# Substitutions in an antibody Fv against a zinc finger protein

A phenylalanine on a loop of the target, a zinc finger protein or possibly one domain of it, lay between the heavy and light chains of the starting antibody Fv. The structures here, and the effects of each sequence change, were computed rather than measured.

Target sequence: MSEIVVYELDRPGAARSPAASSAGPASGAERRVRKVHAAPAAPGSRTTTGPRTLCGKDTFAMETAGWKPSEHPGAPWYPEEHASVVCPDCDAVMET

Starting Fv: VH: EVQLQQSGAELVKPGASVKLSCKASGYTFTDYLMHWVKQRPGQGLEWIGLIWTGWGEPYYNEKFKTRATLTVDKSSSTAYMQLSSLTSEDSAVYYCARTEVGQIYSYMDVWGTGTTVTVSS VL: QIVLTQSPALMAASPGEKVTITCSVSSSVDTDFFHWYQQKSETSPKPWIYGTSNLVSGVPIRFSGSGSGTSYSLTISSLEAEDAATYYCQQIESPRSTFGGGTKLEIK

Structure prediction before any mutation:
Amino acid sequence: MSEIVVYELDRPGAARSPAASSAGPASGAERRVRKVHAAPAAPGSRTTTGPRTLCGKDTFAMETAGWKPSEHPGAPWYPEEHASVVCPDCDAVMET
Amino acid sequence: EVQLQQSGAELVKPGASVKLSCKASGYTFTDYLMHWVKQRPGQGLEWIGLIWTGWGEPYYNEKFKTRATLTVDKSSSTAYMQLSSLTSEDSAVYYCARTEVGQIYSYMDVWGTGTTVTVSS
Amino acid sequence: QIVLTQSPALMAASPGEKVTITCSVSSSVDTDFFHWYQQKSETSPKPWIYGTSNLVSGVPIRFSGSGSGTSYSLTISSLEAEDAATYYCQQIESPRSTFGGGTKLEIK
């Protein structure tokens, strides 16, 4: 099964209005990652998450990290910069 | 070119059912959610529901949940909406529209051409 | 259930005037998932402004969007005849969406 990393975001909307508009989509400082999940990739897609994380949370409002564990052999299944907010239930599934 | 081509106009009687289609082309069908939107003549837009095209998993507006059925055929890149127990209130144009999965600005970037349904006795 | 209330429902303005359309939301929504659509007579809606303030490619720079929480607006700095249309606000927040009732903008 192919998995993809998805981000549960912390700061909805209001905090981003003046600075986030000028900073563009690469400005991770405007929307903090609250938790890192793994989700199945959609059938027939290499980049698109399925409807639920491995821990069962709805992915609709989660942001795709653009990071697939299978493309980083020898590394953790998640980007190391977010290690402190990895979902423990997703981690348990990915480590098996 | 990304396109959502919808089926032709329907003239149906009250109490009947209709099944509308929305054929996608020019993109990877399972990268986008498919939404359905109703617009009565001279009135605004009303969201019916969406379907996760990769899994066939629908989500509905509660108002339509008992009468609408959203499905997909991935092999033909086609989304369907069946609406049952039709009344004159169902006379409207029905649009399909897509949103990209996993993006924080999930807006309806491409809309279908619309299908006019007329319910009359 | 999130309700979007647009104001005014109908307005007319002259070319060159500044136009502001408002959208009031029954509870606070994520600005990244708040959008505007333009619809002209007998055509499909077109995306116009996404994420509250980002113009869709091809939308004239005289258009702008702003807002947060429960209050949002679309502004046309100097109205042109081609701007005559109905404008709809939308929220689309996990997974449900609702639209405002629309604002029909006519040229005097």

H: and L: mark the binder's heavy and light chains, each numbered sequentially; residues without a prefix belong to the target. That phenylalanine, Phe60, met H:Leu33, H:Trp52, L:Ile92 and L:Pro95. Nearby, H:Trp55 covered Pro40 through Pro43 along with Gly50 and Pro51, while L:Asp30 paired with Arg31 and L:Asp32 with Arg16 and Arg31. Each step was made on, and compared with, the working design, meaning the best one so far.

## Step 1: H:Trp52Gln

Our calculations indicated that H:Trp52Gln strongly disfavored complex formation. The CDR-H2 tryptophan had lain against Gly50, Pro51 and Phe60, and with glutamine no reliable pose emerged. A flexible, polar side chain probably could not replace that broad aromatic face.

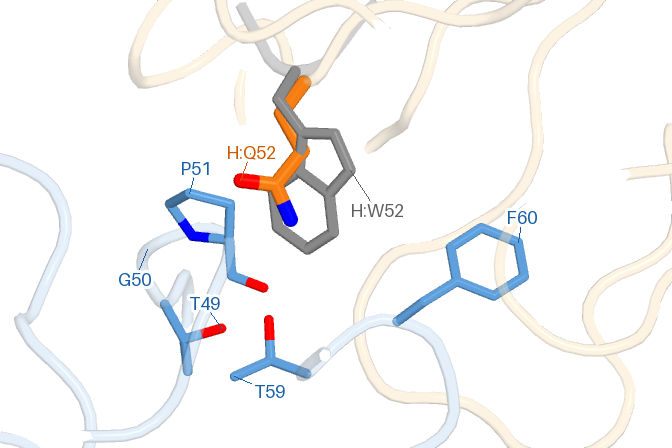
H:Trp52Gln near Gly50, Pro51 and Phe60, with the old side chain gray, the new one orange and target residues blue. These views use one predicted model apiece and draw its polar contacts as dashes; the text counts only contacts that most of the models share.

## Step 2: L:Glu93Asp

L:Glu93Asp was predicted to leave binding essentially unchanged. The CDR-L3 glutamate only grazed Phe60, and the shorter aspartate made no consistent contact, so little seemed to be at stake. Glutamate stayed.

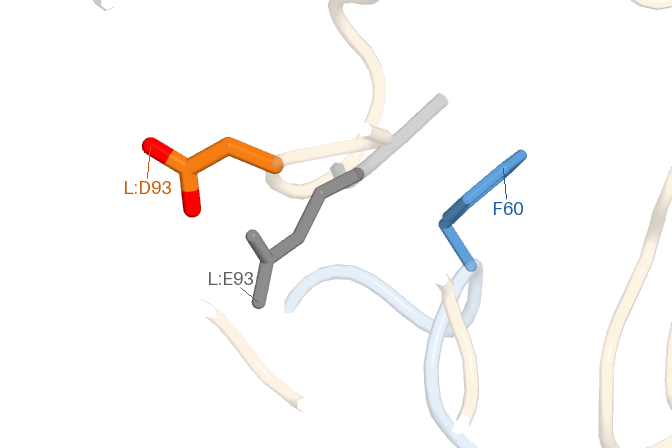
L:Glu93Asp beside Phe60.

## Step 3: H:Trp52Tyr

The computed outcome of H:Trp52Tyr was a loss of binding. Tyrosine held on to Pro51 but gave up Gly50 and Phe60, although L:Asp32 gained packing against Arg31. A single ring appeared too small to span the patch.

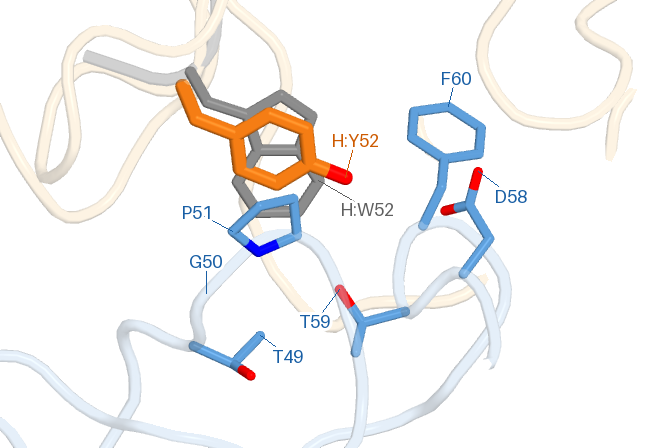
H:Trp52Tyr with Gly50, Pro51 and Phe60.

## Step 4: H:Trp55Phe/H:Ile104Tyr/L:Asp32Ser/L:Ser94Asp

Predicted engagement by the H:Trp55Phe/H:Ile104Tyr/L:Asp32Ser/L:Ser94Asp variant waned sharply. No dependable pose remained. The set altered the CDR-H2 ring covering Pro40 through Pro43 and the CDR-H3 contact with Glu63, removed a CDR-L1 charge paired with Arg16 and Arg31, and put an acid where CDR-L3 had brushed Asp58. Lost attraction and new repulsion were both plausible, but no single substitution could be blamed.

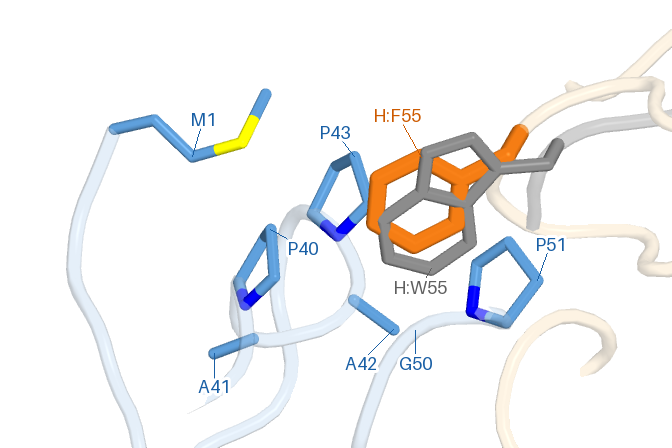
H:Trp55Phe with Pro40 through Pro43, Gly50 and Pro51.

## Step 5: H:Trp52Phe

With H:Trp52Phe, the predicted verdict for binding was impairment. Phenylalanine kept Gly50 and Pro51, and L:Asp32 again packed against Arg31, but the ring missed Phe60. As with tyrosine, the shortfall seemed to be reach, and tryptophan stayed.

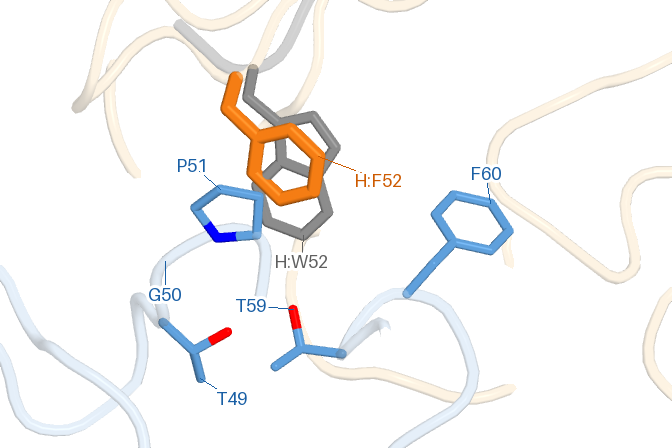
H:Trp52Phe near Gly50, Pro51 and Phe60.

## Step 6: H:Trp55Met

The H:Trp55Met variant's modelled grip was looser than before. The Fv took a different pose, with methionine against Arg52 instead of the proline- and alanine-rich surface that tryptophan had covered. That surface probably favored a flat ring over a flexible chain.

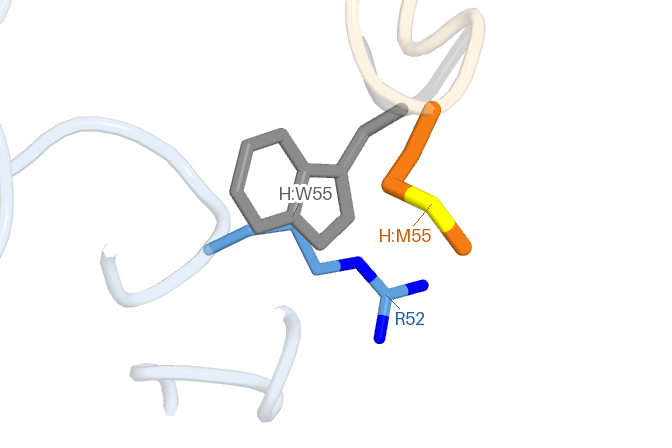
H:Trp55Met beside Arg52, with the old binder laid onto the new pose.

## Step 7: H:Glu100Arg

Our calculations indicated that H:Glu100Arg favored complex formation, and it entered the working design. The CDR-H3 glutamate had made no lasting contact, and arginine merely brushed Thr47, so the contacts did not explain the gain. The charge reversal may have acted indirectly.

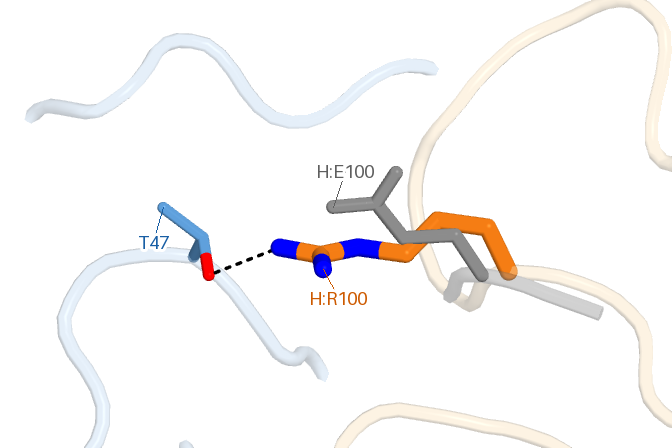
H:Glu100Arg near Thr47.

## Step 8: H:Trp55Phe/H:Ile104Leu/L:Val56Ala/L:Pro95Ser

H:Trp55Phe/H:Ile104Leu/L:Val56Ala/L:Pro95Ser was predicted to strengthen binding, and all four were carried forward. H:Phe55 covered much the same surface as tryptophan, trading Thr49 for Pro43. H:Leu104 packed against Leu9 and Arg31, where isoleucine had only skimmed Leu9 and Glu63. L:Ser95 hydrogen-bonded to Asp58, which proline's side chain could not do, while L:Ala56 in CDR-L2, like valine, made no consistent contact.

Elsewhere, H:Ser106 gained Phe60 and H:Val101 lost its packing on Thr49. The credit belonged to the set, though it showed that H:Phe55, also present in step 4, could be accommodated.

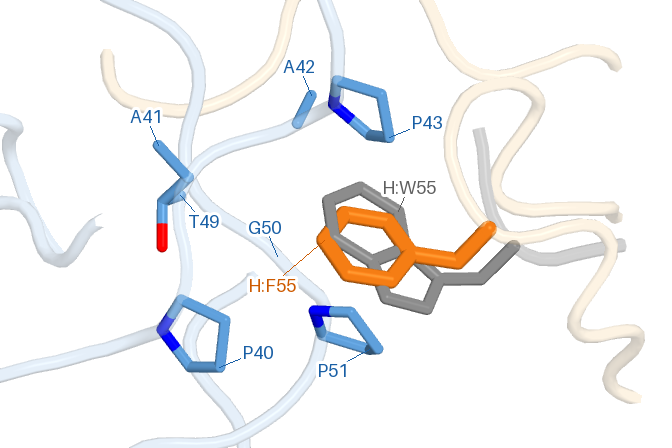
H:Trp55Phe against Pro40 through Pro43 and Thr49 through Pro51.

## Step 9: H:Trp52Tyr

The computed outcome of H:Trp52Tyr in this new background was a large loss of binding. Tyrosine retained Gly50 and Pro51 but again missed Phe60. H:Phe55 picked up Thr49, while the L:Ser28 backbone lost a hydrogen bond to Arg11. The need for the larger ring had apparently outlasted the changes around it.

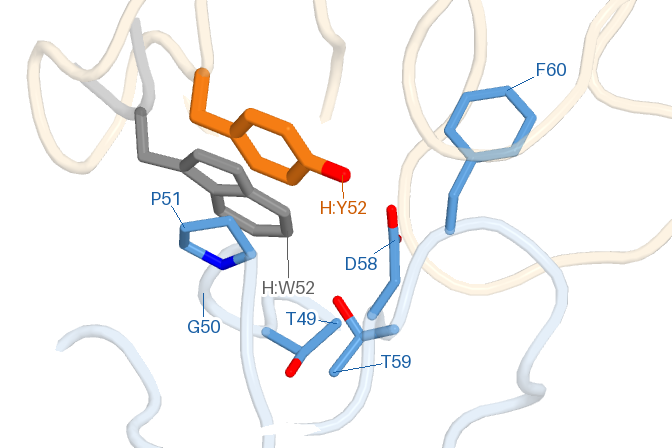
H:Trp52Tyr alongside Gly50, Pro51 and Phe60.

## Step 10: H:Asp31Gln/H:Ser106Phe/L:Thr31Ile/L:Asp32Leu

Modelled engagement by the H:Asp31Gln/H:Ser106Phe/L:Thr31Ile/L:Asp32Leu variant fell steeply. In CDR-H1, glutamine lost the aspartate's hydrogen bonds to Ser45 and Thr48. In CDR-L1, leucine replaced a salt bridge to Arg31 with simple packing, and isoleucine grazed Arg31 where threonine had grazed Pro12. H:Phe106 in CDR-H3 still met Phe60.

L:Ser95 exchanged its Asp58 bond for packing on Phe60, H:Leu104 left Arg31, and L:Ser28 lost Arg11. The missing polar contacts probably mattered, though the four effects could not be separated.

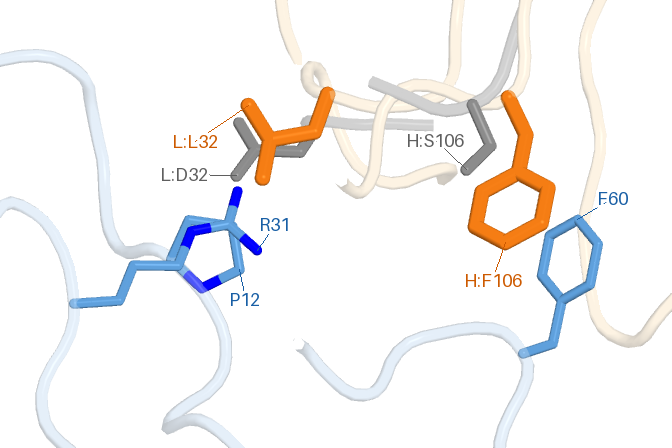
L:Asp32Leu and H:Ser106Phe with Pro12, Arg31 and Phe60.

## Step 11: H:Val101Pro

For H:Val101Pro, the predicted verdict was improved binding, and it joined the working design. Valine had only brushed Thr48 and Thr49, whereas proline packed against Phe60, as did H:Thr99. New backbone-to-backbone hydrogen bonds linked H:Gly102 to Phe60 and H:Gln103 to Met62. Proline restricts the backbone, and may have held CDR-H3 in a shape suited to pairing with this target loop.

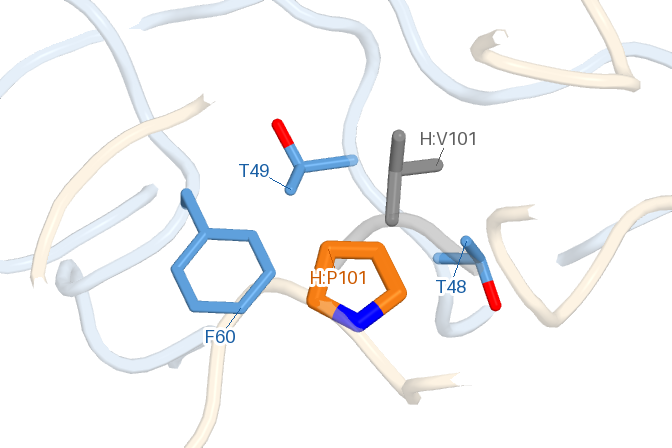
H:Val101Pro with Thr48, Thr49 and Phe60.

## Step 12: H:Thr99Glu

The H:Thr99Glu variant's computed grip was far looser than before. The CDR-H3 threonine had packed against Phe60, and glutamate left no credible pose. A longer, charged side chain was probably hard to bury beside that ring.

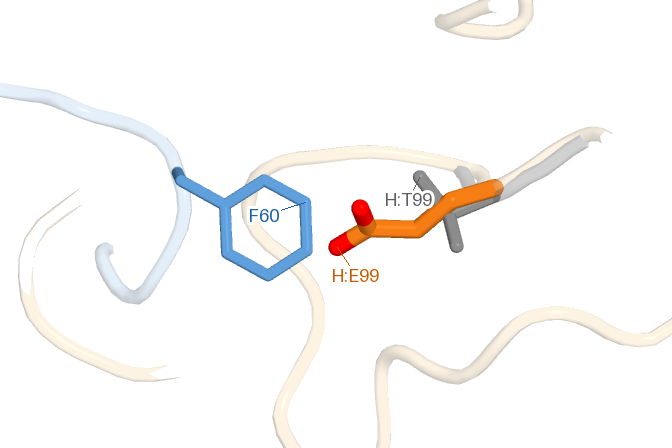
H:Thr99Glu near Phe60, with the variant laid onto the earlier design's pose.

## Step 13: H:Leu104Trp

Our calculations indicated that H:Leu104Trp disfavored complex formation. Tryptophan lay against Glu63 instead of Leu9 and Arg31, and the hydrogen bonds from H:Gln103 to Met62 and H:Asp31 to Ser45 disappeared. The ring seemed too bulky for the space that leucine filled.

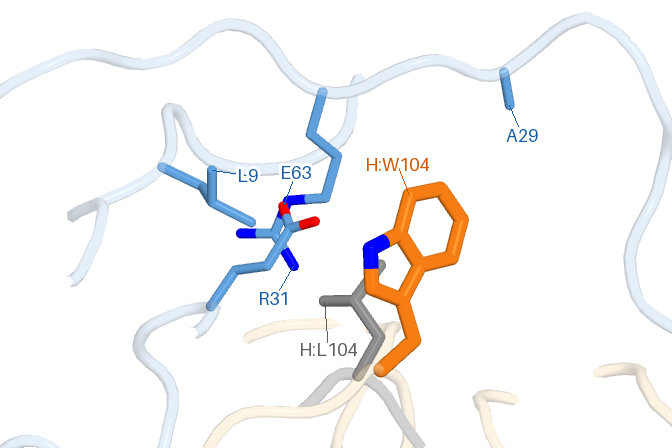
H:Leu104Trp among Leu9, Ala29, Arg31 and Glu63.

## Step 14: H:Leu104Asp/H:Ser106Trp/L:Asn54Met/L:Ser95His

H:Leu104Asp/H:Ser106Trp/L:Asn54Met/L:Ser95His was predicted to weaken binding greatly. The pose shifted: H:Trp106 lay against Ala41 through Pro43 rather than Phe60, and L:His95 met Ala42 and Pro43 rather than Asp58, bonding to the Pro43 backbone. H:Asp104 had no regular partner, nor did L:Met54 in CDR-L2, where asparagine had grazed Pro25.

H:Leu33 and H:Trp52 both lost Phe60, and H:Asp31 lost Thr48. Added bulk near Phe60 may have displaced the target, but no substitution was isolated.

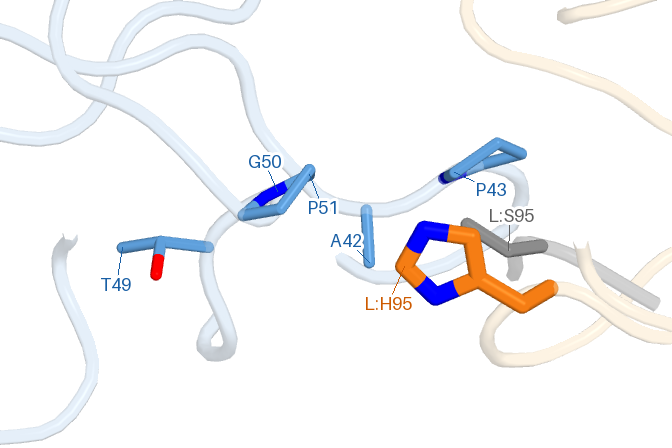
L:Ser95His near Ala42 and Pro43, with the old binder laid onto the new pose.

## Step 15: L:Glu93Val

The predicted outcome of L:Glu93Val was a large loss of binding. By now the glutamate formed a salt bridge with Arg11, which valine could not replace. L:Ser95 also lost its backbone bond to Asp58, although H:Thr30 gained a bond to the Pro43 backbone. The charge appeared to matter here; the neutral change in step 2 had preserved it, and had come before this bridge formed.

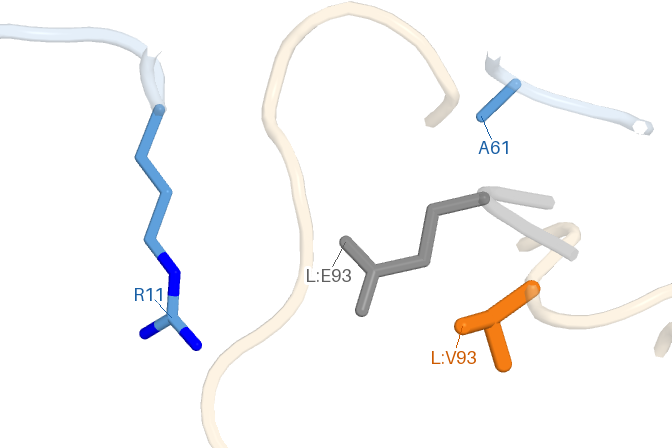
L:Glu93Val with Arg11 and Ala61.

## Step 16: H:Gly102Tyr/H:Tyr105Trp/L:Asp32Glu/L:Ile92Gln

Computed engagement by the H:Gly102Tyr/H:Tyr105Trp/L:Asp32Glu/L:Ile92Gln variant dropped markedly. In CDR-H3, H:Tyr102 packed against Thr48, Thr49, Met62 and Thr64 and bonded to the Thr49 backbone, keeping glycine's backbone bond to Phe60 but not to Thr64. H:Trp105 lost tyrosine's light touch on Arg16 and Ala29. L:Glu32 kept Arg31 and met Pro12 but lost Arg16, while L:Gln92 in CDR-L3 still lay against Phe60.

H:Tyr59 gained Pro51, but H:Thr99 lost Phe60, H:Gln103 lost Met62 and H:Leu104 lost Leu9. The new packing perhaps came at the expense of the loop's fit, though the cause could not be assigned to one substitution.

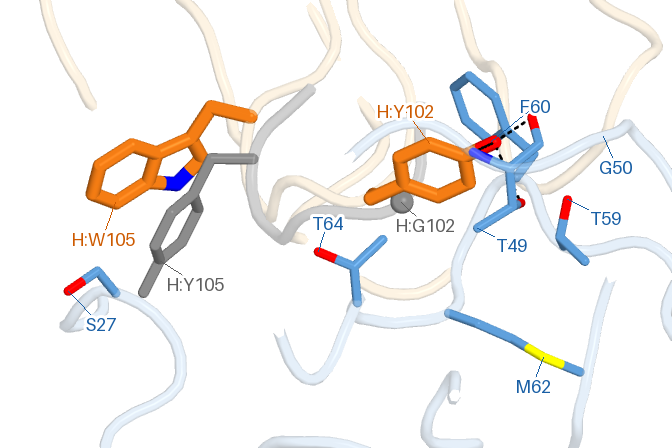
H:Gly102Tyr and H:Tyr105Trp with Ser27, Thr49, Phe60, Met62 and Thr64.

## Step 17: H:Ser106Phe

When H:Ser106Phe was introduced alone, the predicted verdict was impaired binding. Phenylalanine contacted Phe60 as serine had, but H:Leu33 and H:Trp52 lost that ring, and H:Trp52 also lost Thr49. New contacts from H:Pro101 to Thr48, and from L:Asp30 and L:Asp32 to Arg11, did not compensate. The larger side chain seemed to crowd Phe60 away from its other partners.

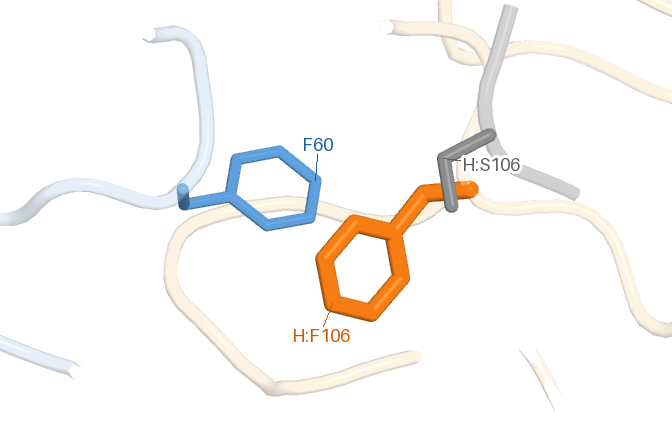
H:Ser106Phe beside Phe60.

## Step 18: H:Leu104Gly

The H:Leu104Gly variant's predicted grip was looser than before. Glycine lost Leu9 and Arg31, and although H:Tyr59 gained Pro51, Phe60 lost its contacts with H:Thr99, H:Pro101 and the H:Gly102 backbone. Leucine probably helped anchor CDR-H3, whereas glycine left it freer to move.

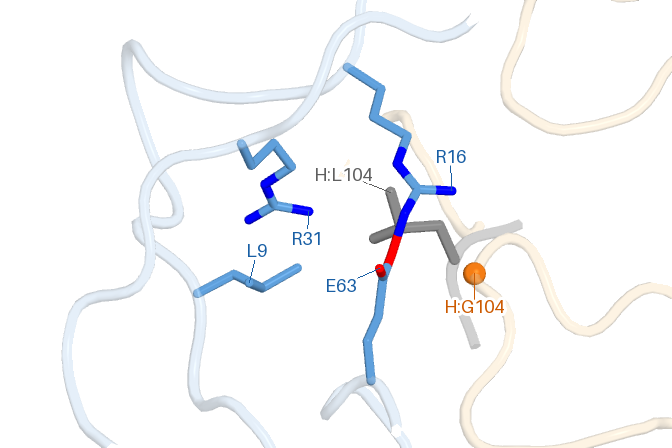
H:Leu104Gly with Leu9, Arg16, Arg31 and Glu63.

## The final design and the target's preferences

The best design was the one reached in step 11, carrying H:Trp55Phe/H:Glu100Arg/H:Val101Pro/H:Ile104Leu/L:Val56Ala/L:Pro95Ser. Its predicted binding was far better than that of the starting Fv, and its interface was modelled with confidence.

Final Fv: VH: EVQLQQSGAELVKPGASVKLSCKASGYTFTDYLMHWVKQRPGQGLEWIGLIWTGFGEPYYNEKFKTRATLTVDKSSSTAYMQLSSLTSEDSAVYYCARTRPGQLYSYMDVWGTGTTVTVSS VL: QIVLTQSPALMAASPGEKVTITCSVSSSVDTDFFHWYQQKSETSPKPWIYGTSNLASGVPIRFSGSGSGTSYSLTISSLEAEDAATYYCQQIESSRSTFGGGTKLEIK

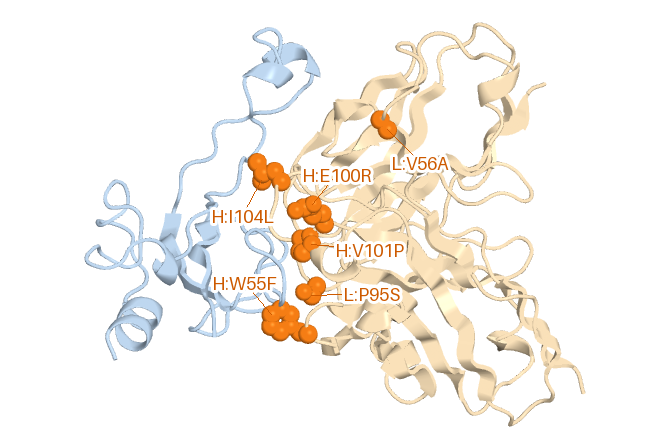
The whole final complex, with the target pale blue, the binder pale orange and side chains that differ from the start as orange spheres.

Above all, the predictions favored a close fit around Phe60, formed by H:Leu33, H:Trp52, H:Thr99, H:Pro101, H:Ser106, L:Phe33 and L:Ile92. Position H:52 called for tryptophan, the only residue tried there that reached both Pro51 and Phe60. They also favored proline at H:101, with the CDR-H3 backbone paired to Phe60, Met62 and Thr64, a medium aliphatic side chain at H:104, and an aromatic ring at H:55. Arginine was preferred to glutamate at H:100, for reasons that remained unclear.

Around this core, the favored design set acids against the target's arginines: L:Glu93 for Arg11, L:Asp30 and L:Asp32 for Arg31, L:Asp32 also for Arg16, and H:Glu57 for Arg52. Of these, only L:Glu93 was tested alone. H:Asp31 supplied hydrogen bonds to Ser45 and Thr48, and L:Ser95 to Asp58. The predictions argued against smaller residues at H:52, methionine at H:55, an acid at H:99, bulk at H:106, either extreme of size at H:104, and removal of the charge at L:93.